# Mutations at the interface of a minibinder and a plant cyclin-dependent kinase

Target, a cyclin-dependent kinase from Aquilegia coerulea: MDRFDIEEEPFAGGASGRVYNTRIRDSNKSVVIKKIPIPRNILSPRNVREISLLLELKHPNIVQLLEPVAVMEEQLCLVFECFGWDLQEHMQTKPERYPTLRKSFLQQMLEAVAFCHSKDVIHRDLKPANILVDTNANPPVVKVADFGLARGFITEASLSPEVVTFGYRAPELHLGAPYSTPIDIWSVGCIFFEMVTMKNLIPANCESEEMNRIFSIMGTPTEEIWPGVAELPLYSSDFRRYAPQDLETMVSDLEPAGVDLLRRMLTLDPSQRITAQNALGHAYFQDP

Starting binder, 93 residues: NKEIADKFRFIKDTLKNTDEEKGKLLTARGLAGGRKEDVESDDFKDEETKETGKELYEMYLEVKDYLENSDDEDIIEASNDAAMYMLEIQAKQ

Predicted starting complex, target first:
Amino acid sequence: MDRFDIEEEPFAGGASGRVYNTRIRDSNKSVVIKKIPIPRNILSPRNVREISLLLELKHPNIVQLLEPVAVMEEQLCLVFECFGWDLQEHMQTKPERYPTLRKSFLQQMLEAVAFCHSKDVIHRDLKPANILVDTNANPPVVKVADFGLARGFITEASLSPEVVTFGYRAPELHLGAPYSTPIDIWSVGCIFFEMVTMKNLIPANCESEEMNRIFSIMGTPTEEIWPGVAELPLYSSDFRRYAPQDLETMVSDLEPAGVDLLRRMLTLDPSQRITAQNALGHAYFQDP
Amino acid sequence: NKEIADKFRFIKDTLKNTDEEKGKLLTARGLAGGRKEDVESDDFKDEETKETGKELYEMYLEVKDYLENSDDEDIIEASNDAAMYMLEIQAKQ
């Protein structure tokens, strides 16, 4: 810890901990330290497994975990590379760039997701704030932050709904279905829509609001479109009935291949949702 | 208790006396794997290293439950020291 000059105030926080801008004293190199709560200052075997998995996630489009540093004050300090600024801020400040940037950014996000999914690592909390952009690079580079921190580190109990970001969560989470890698594809689909329209597809402040908005856009799930949905723990025959909206009209400036890809990413049934690997092979990426 | 702490110290010492490449594998598939099939992984290229990984995994299982209920500083320090060393060798390029 004495190798680091950590800023007093975190610049971000969430379910997985607080994040600090930091400089390494000897080199003056910028890094990011994430402080994760560990009760009683004990690194459990589960923590060791999860950090070990994160150290193996080396990819051009993933923010690199460099090293674990210390266990003190009931916190584990993890050192990450410092990279760019977040996609949420970038969209707010440079929206006019996105007709030319969005295909490349989507492709780079999917490369990161496909890599992690090939190792059975799920993000669970993909959102524009976790997508970092370096526009000084030519072409601009995108990296995904916090891969593995939600699934690999944390039991379901530590993923409390009170700390989860709404607007990007897949429908199977709301219905109590077993979930896996398709939840990340849903989140990327929401980000893709946002890069096209500069609007949040599913603005929500609570779980019930998020679920109802998903249904109002995609249609209330039925056995026809999601076989087995009525058997899910939180399915209700009392759900308000919505007909699906036409995504093409919502993203009118997106080419037909992009609309098809977006529709396949926003498929309600996770078993029918496109995979990251198949999305990378989609016609949308074959045309410049 | 001292016996438990010494088992964590044995784990760290075993990793320190193993070359760096084997130490990474012992950590990733043996100690950090957390499952029996991880210690039997085909990623182990030689049987001596694989047997060492099984031995360390079984020792870690034996002592891990003491961590949850221990307020013994020697046990906590030895455990964290071993865990941090495991992760430091795995972080090296």

The site centres on a target helix carrying nonpolar P45, V48, I51 and L55 alongside polar R49, S52 and E56. It is flanked by the target loop from R40 to S44 and the strand from L66 to V71. All structures here are models, and every effect on binding is a prediction drawn from them, not a measurement.

Binder helix 5 lays I76, A83, M84, L87 and A91 along this surface, with hydrogen bonds from N80 and Q90. Helix 4 meets the target loop and P45, while binder R29 in helix 2 forms a salt bridge with target E56. Below, residues belong to the binder unless marked as the target's.

## Helix 5 along the target helix

The variant combining R35->L, L67->M, L87->M and A91->P ranks lower than the starting design. It cannot be placed reliably, so its contacts are unknown. The original L87 sits against target V48, I51 and P68, and A91 against target L55. Proline may distort the end of helix 5, but no mutation is isolated.

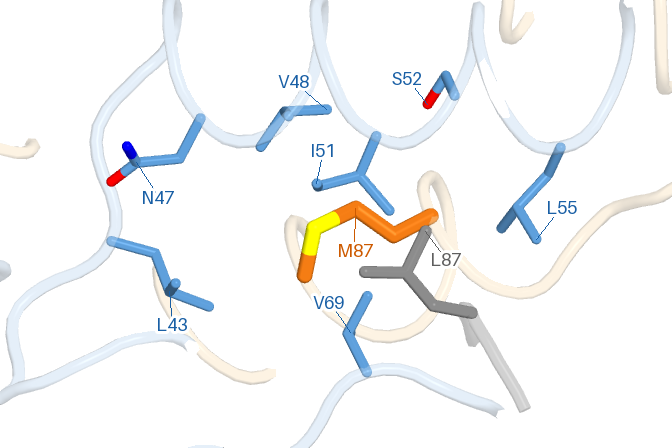
L87->M near target V48, I51 and L55, with the old side chain in gray, the new one in orange and target residues in blue. These views use one predicted model apiece and draw its polar contacts as dashes; the text goes by what most predictions agree on, which may be fewer bonds.

Q90->H alone is predicted to bind worse, leaving the starting design as the running best. Glutamine hydrogen-bonds to target S52 and rests on target L55, whereas the histidine variant has no dependable pose. A rigid ring may be unable to reproduce the reach of the flexible amide.

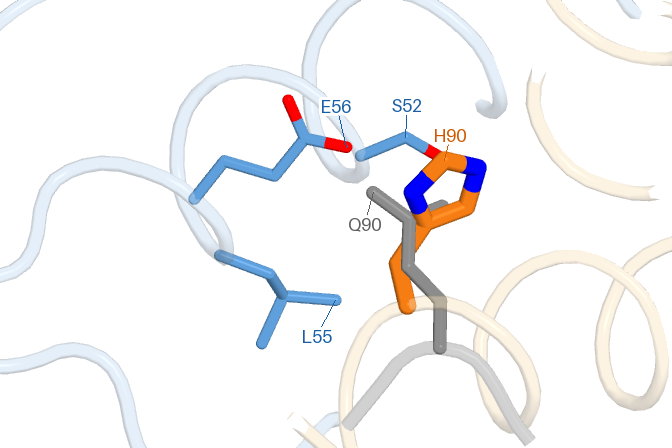
Q90->H beside target S52, L55 and E56.

## Helix 4 and the charged rim

With K64->E in helix 4 and S79->G in helix 5, the modelled interface improves, and both are carried forward. E64 lies against target P45 as lysine does, while glycine gives up a marginal contact with target L43. E68 gains contact with target S44, and A32 loosens from target V48. An acid may suit the neighbourhood of target R49 better than lysine, although either mutation could be responsible.

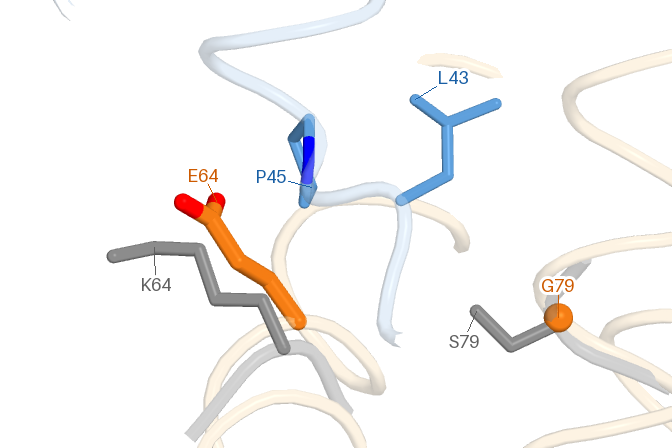
K64->E and S79->G with target L43 and P45.

Pairing E68->K with I76->F has a strongly negative predicted effect. In the running best, E68 touches target S44 and makes a backbone hydrogen bond to target R40, while I76 meets target I42. The variant's placement is uncertain. Positive charge near target R40 and an oversized ring at position 76 are both plausible causes.

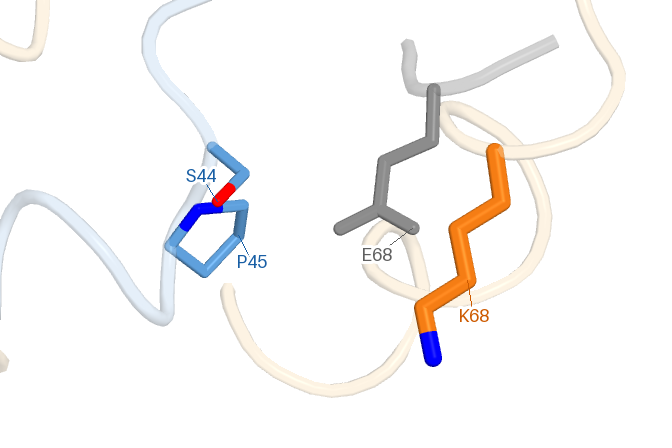
E68->K next to target S44 and P45.

R29->H underperforms in silico. The salt bridge from helix 2 to target E56 disappears, and histidine finds no lasting contact. Being shorter and mostly neutral, it probably leaves that acid without a charged partner.

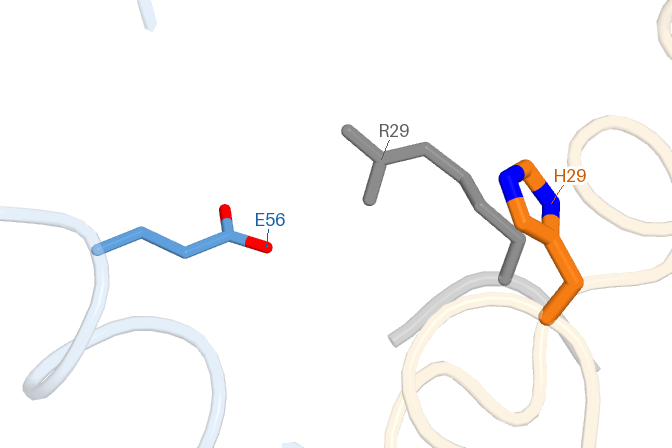
R29->H and target E56.

Together, A32->R, E64->Q, L67->A and L87->Q rank far lower than the running best. No convincing complex emerges. L67 normally covers target I42, and L87 fits among target V48, I51, S52 and P68. Shortening one leucine and making the other polar probably weakens hydrophobic burial, though the other mutations may contribute.

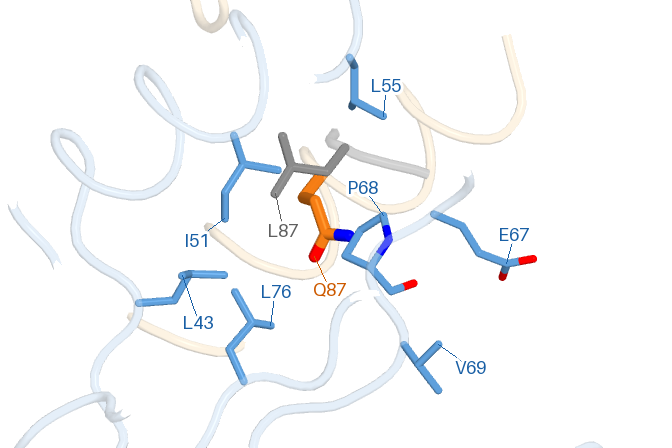
L87->Q near target I51, L55 and P68, with the variant laid onto the earlier design's pose.

E77->K leaves the ranking essentially unchanged and is not kept. Neither side chain at this helix 5 position makes a persistent target contact, which may explain why charge reversal is tolerated.

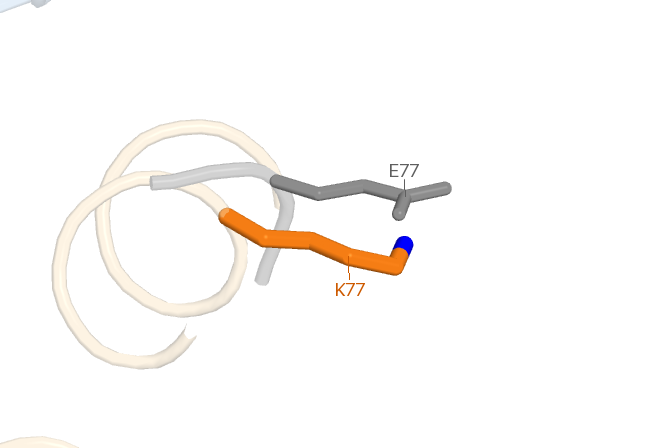
E77->K, with no target residue close enough to be drawn.

With R29->A, Y60->F, E68->I and D71->A, the modelled interface deteriorates sharply. F60 adds target V48 to its contact with target P45. I68 keeps the backbone bond to target R40 but loses target S44, and A71 no longer grazes target R40. R35 replaces R29 as the partner of target E56, which now also lies near the like-charged binder D38. The disturbed polar rim may outweigh the added nonpolar contact.

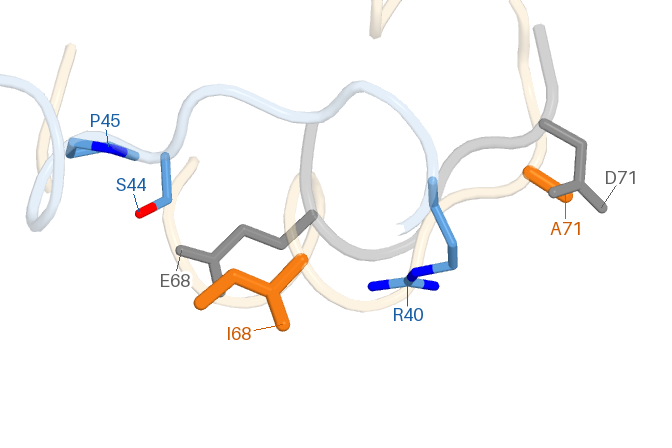
E68->I and D71->A with target R40, S44 and P45.

## The surface around target V48 and S52

G33->S in helix 2 is predicted to bind better and joins the running best. Serine brushes target R49 and S52, where glycine has no regular contact. L87 extends to target L55, A83 leaves target L43, and the salt bridge to target E56 passes from R29 to R35. Since its own contacts are faint, serine may act by stiffening the helix or adjusting how the binder sits.

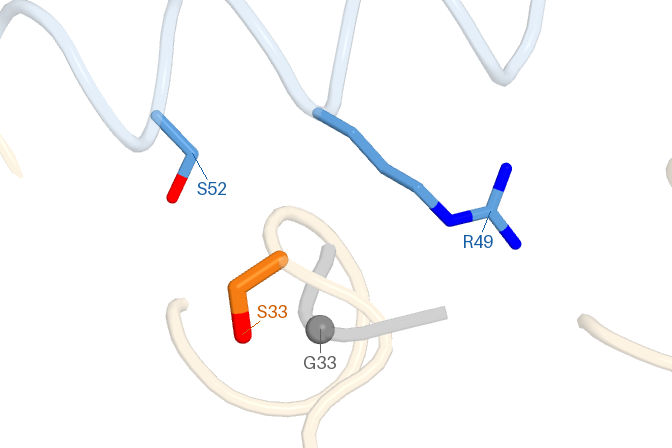
G33->S beside target R49 and S52.

The set S33->A, G34->M, E64->L and Q90->L underperforms by a wide margin in silico. A33 loses serine's light contacts, while M34 reaches target V48. E64 by now forms a salt bridge with target R49, which leucine cannot maintain. L90 still lies against target S52 and L55 but lacks glutamine's hydrogen bonds to the side chain and backbone of that serine. New polar contacts from R35 and D71 apparently do not compensate.

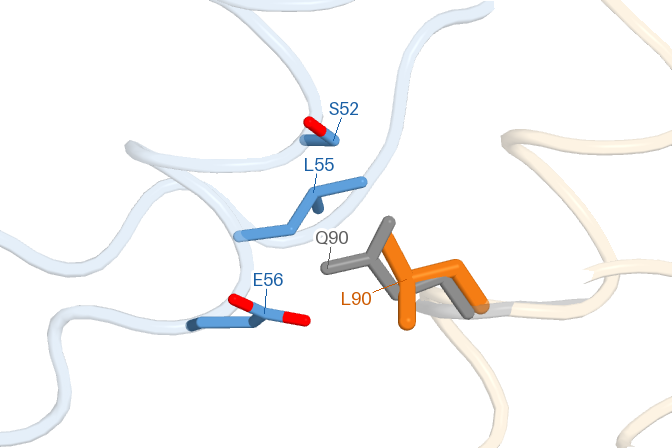
Q90->L with target S52, L55 and E56.

For A82->L with A83->V, the predicted effect is about neutral, and the pair is not retained. Position 82 stays out of the interface, and valine meets target V48 as alanine does. R29 regains its bridge to target E56, but L67, E68 and N80 lose contacts with the target loop, so gains and losses may cancel.

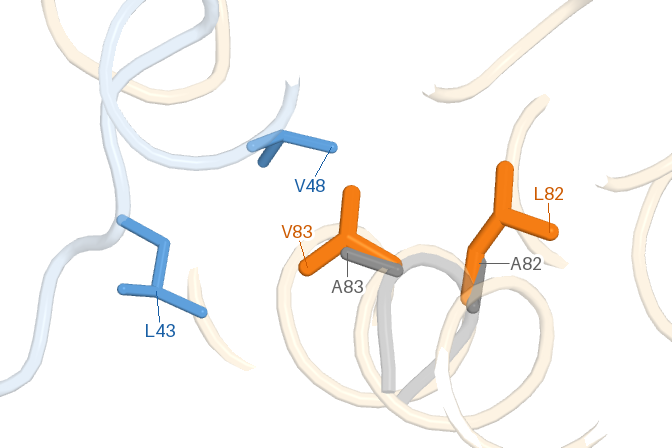
A82->L and A83->V with target L43 and V48.

Combining Q90->H with A91->I gives a variant predicted to bind much worse. H90 hydrogen-bonds to target S52 and E56, but I91 only skims target L55, where alanine fits against target L55 and E67. The binder shifts, separating L67 from target I42 and M84 from target P68. Extra bulk at this end of helix 5 may displace contacts elsewhere.

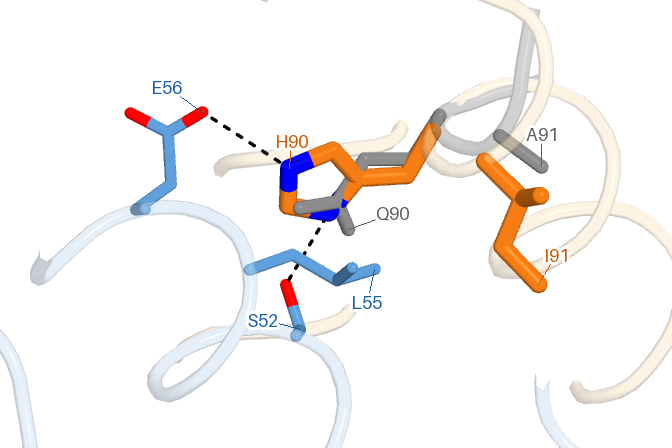
Q90->H and A91->I near target S52, L55 and E56, with the old binder laid onto the new pose.

## The hydrophobic centre and the target strand

A32->V, Y60->L, N80->I and L87->H together have a large negative predicted effect. The binding mode is unresolved, so only the old contacts offer clues. Isoleucine cannot reproduce the hydrogen bonds from N80 to the backbone of target N41 and L43, and histidine brings a polar ring to the nonpolar patch beneath L87. Valine might also disturb the backbone bond between A32 and target R49.

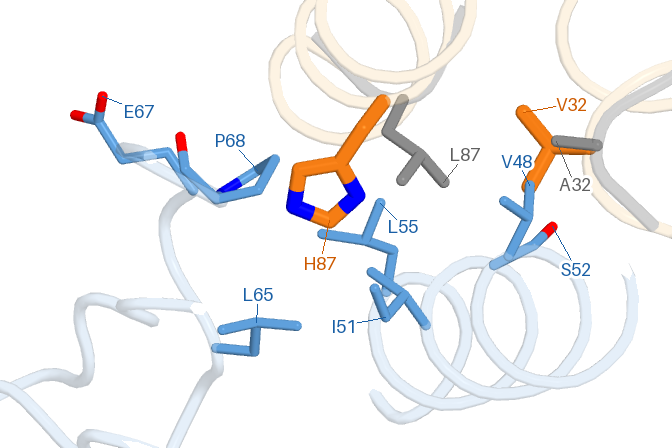
L87->H and A32->V near target V48, I51, S52 and L55, with the variant laid onto the earlier design's pose.

The variant carrying E68->M, N69->E, L87->I and Q90->G ranks lower. M68 keeps glutamate's contacts and adds target P45, while E69 loses a glancing contact with target R40. I87 retains target V48 and I51 but no longer reaches target S52, L55 or P68, and G90 loses all of glutamine's interactions. The thinner coverage by helix 5 is the likeliest cause.

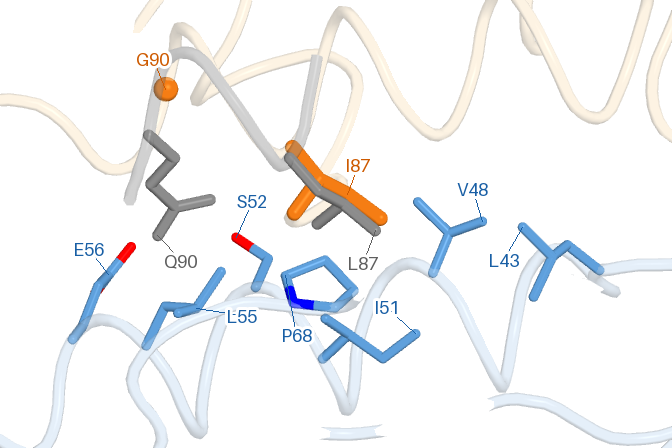
L87->I and Q90->G with target V48, I51, S52, L55 and P68.

With R35->N, Y57->K, A83->V and E88->K, the design outperforms the running best in silico and replaces it. Unlike glutamate, K88 lies along target P68 and V69 and hydrogen-bonds to the latter's backbone. V83 touches target L43 as well as V48, while N35 and K57 make no lasting contact. R29 takes over target E56 from R35, and D71 pairs with target R40 as the backbone bond from E68 is lost. K88 is a plausible source of the gain, but it is not tested alone.

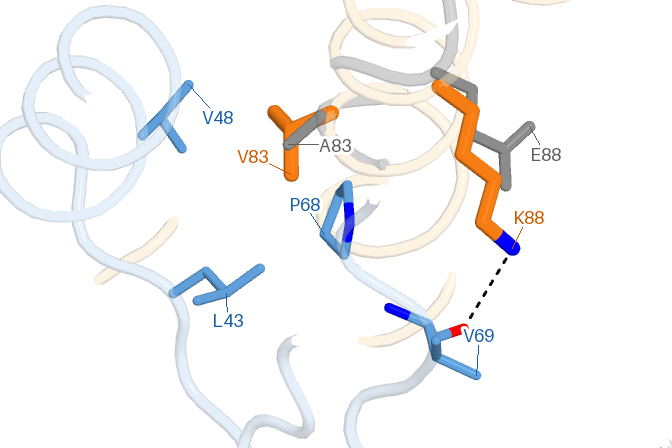
A83->V and E88->K with target L43, V48, P68 and V69.

Under E64->L and L87->W, the modelled interface deteriorates greatly. L64 keeps target P45 but forfeits the salt bridge to target R49. Tryptophan reaches further, to target L43 and L76, yet M84 loses target L43 and K88 loses its bond to target V69. Crowding by the ring, the missing charge, or both may be responsible.

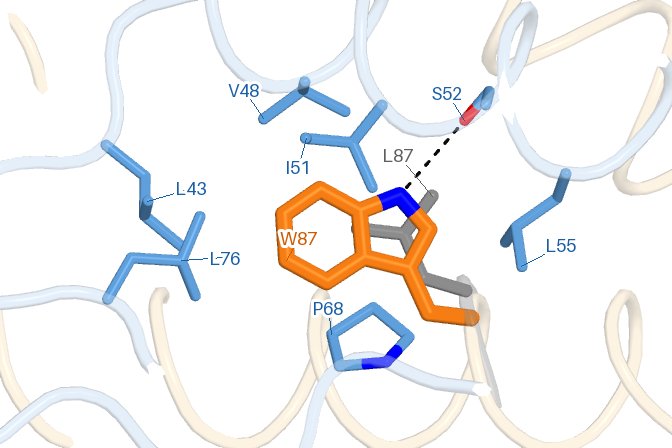
L87->W among target L43, V48, I51, L55, P68 and L76.

## The complete interface

The overall best design carries G33->S, R35->N, Y57->K, K64->E, S79->G, A83->V and E88->K. It ranks far higher than the start, and its interface is predicted with confidence.

Final binder: NKEIADKFRFIKDTLKNTDEEKGKLLTARGLASGNKEDVESDDFKDEETKETGKELKEMYLEVEDYLENSDDEDIIEAGNDAVMYMLKIQAKQ

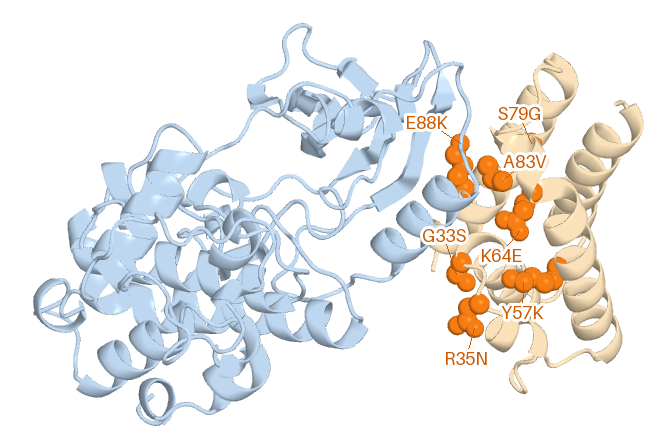
The final complex, with the target in pale blue, the binder in pale orange and side chains that differ from the start as orange spheres.

The predictions favor a helix with a moderately sized nonpolar face: I76 on target I42, V83 and M84 around target L43, and leucine at 87 spanning target V48, I51, L55 and P68. Every replacement of L87 ranks lower, although each comes with other mutations. Hydrogen bonds frame this face, from N80 to the target loop backbone, K88 to the strand backbone and Q90 to target S52. At the rim, the models favor serine at 33 and complementary charges, with R29 facing target E56, E64 facing target R49 and D71 facing target R40.

The predictions argue against histidine at 29 or 90. On the less direct evidence of combined mutations, they also disfavor polar or oversized residues at 87, proline or isoleucine in place of the small A91, and nonpolar replacements for E64, N80 or Q90.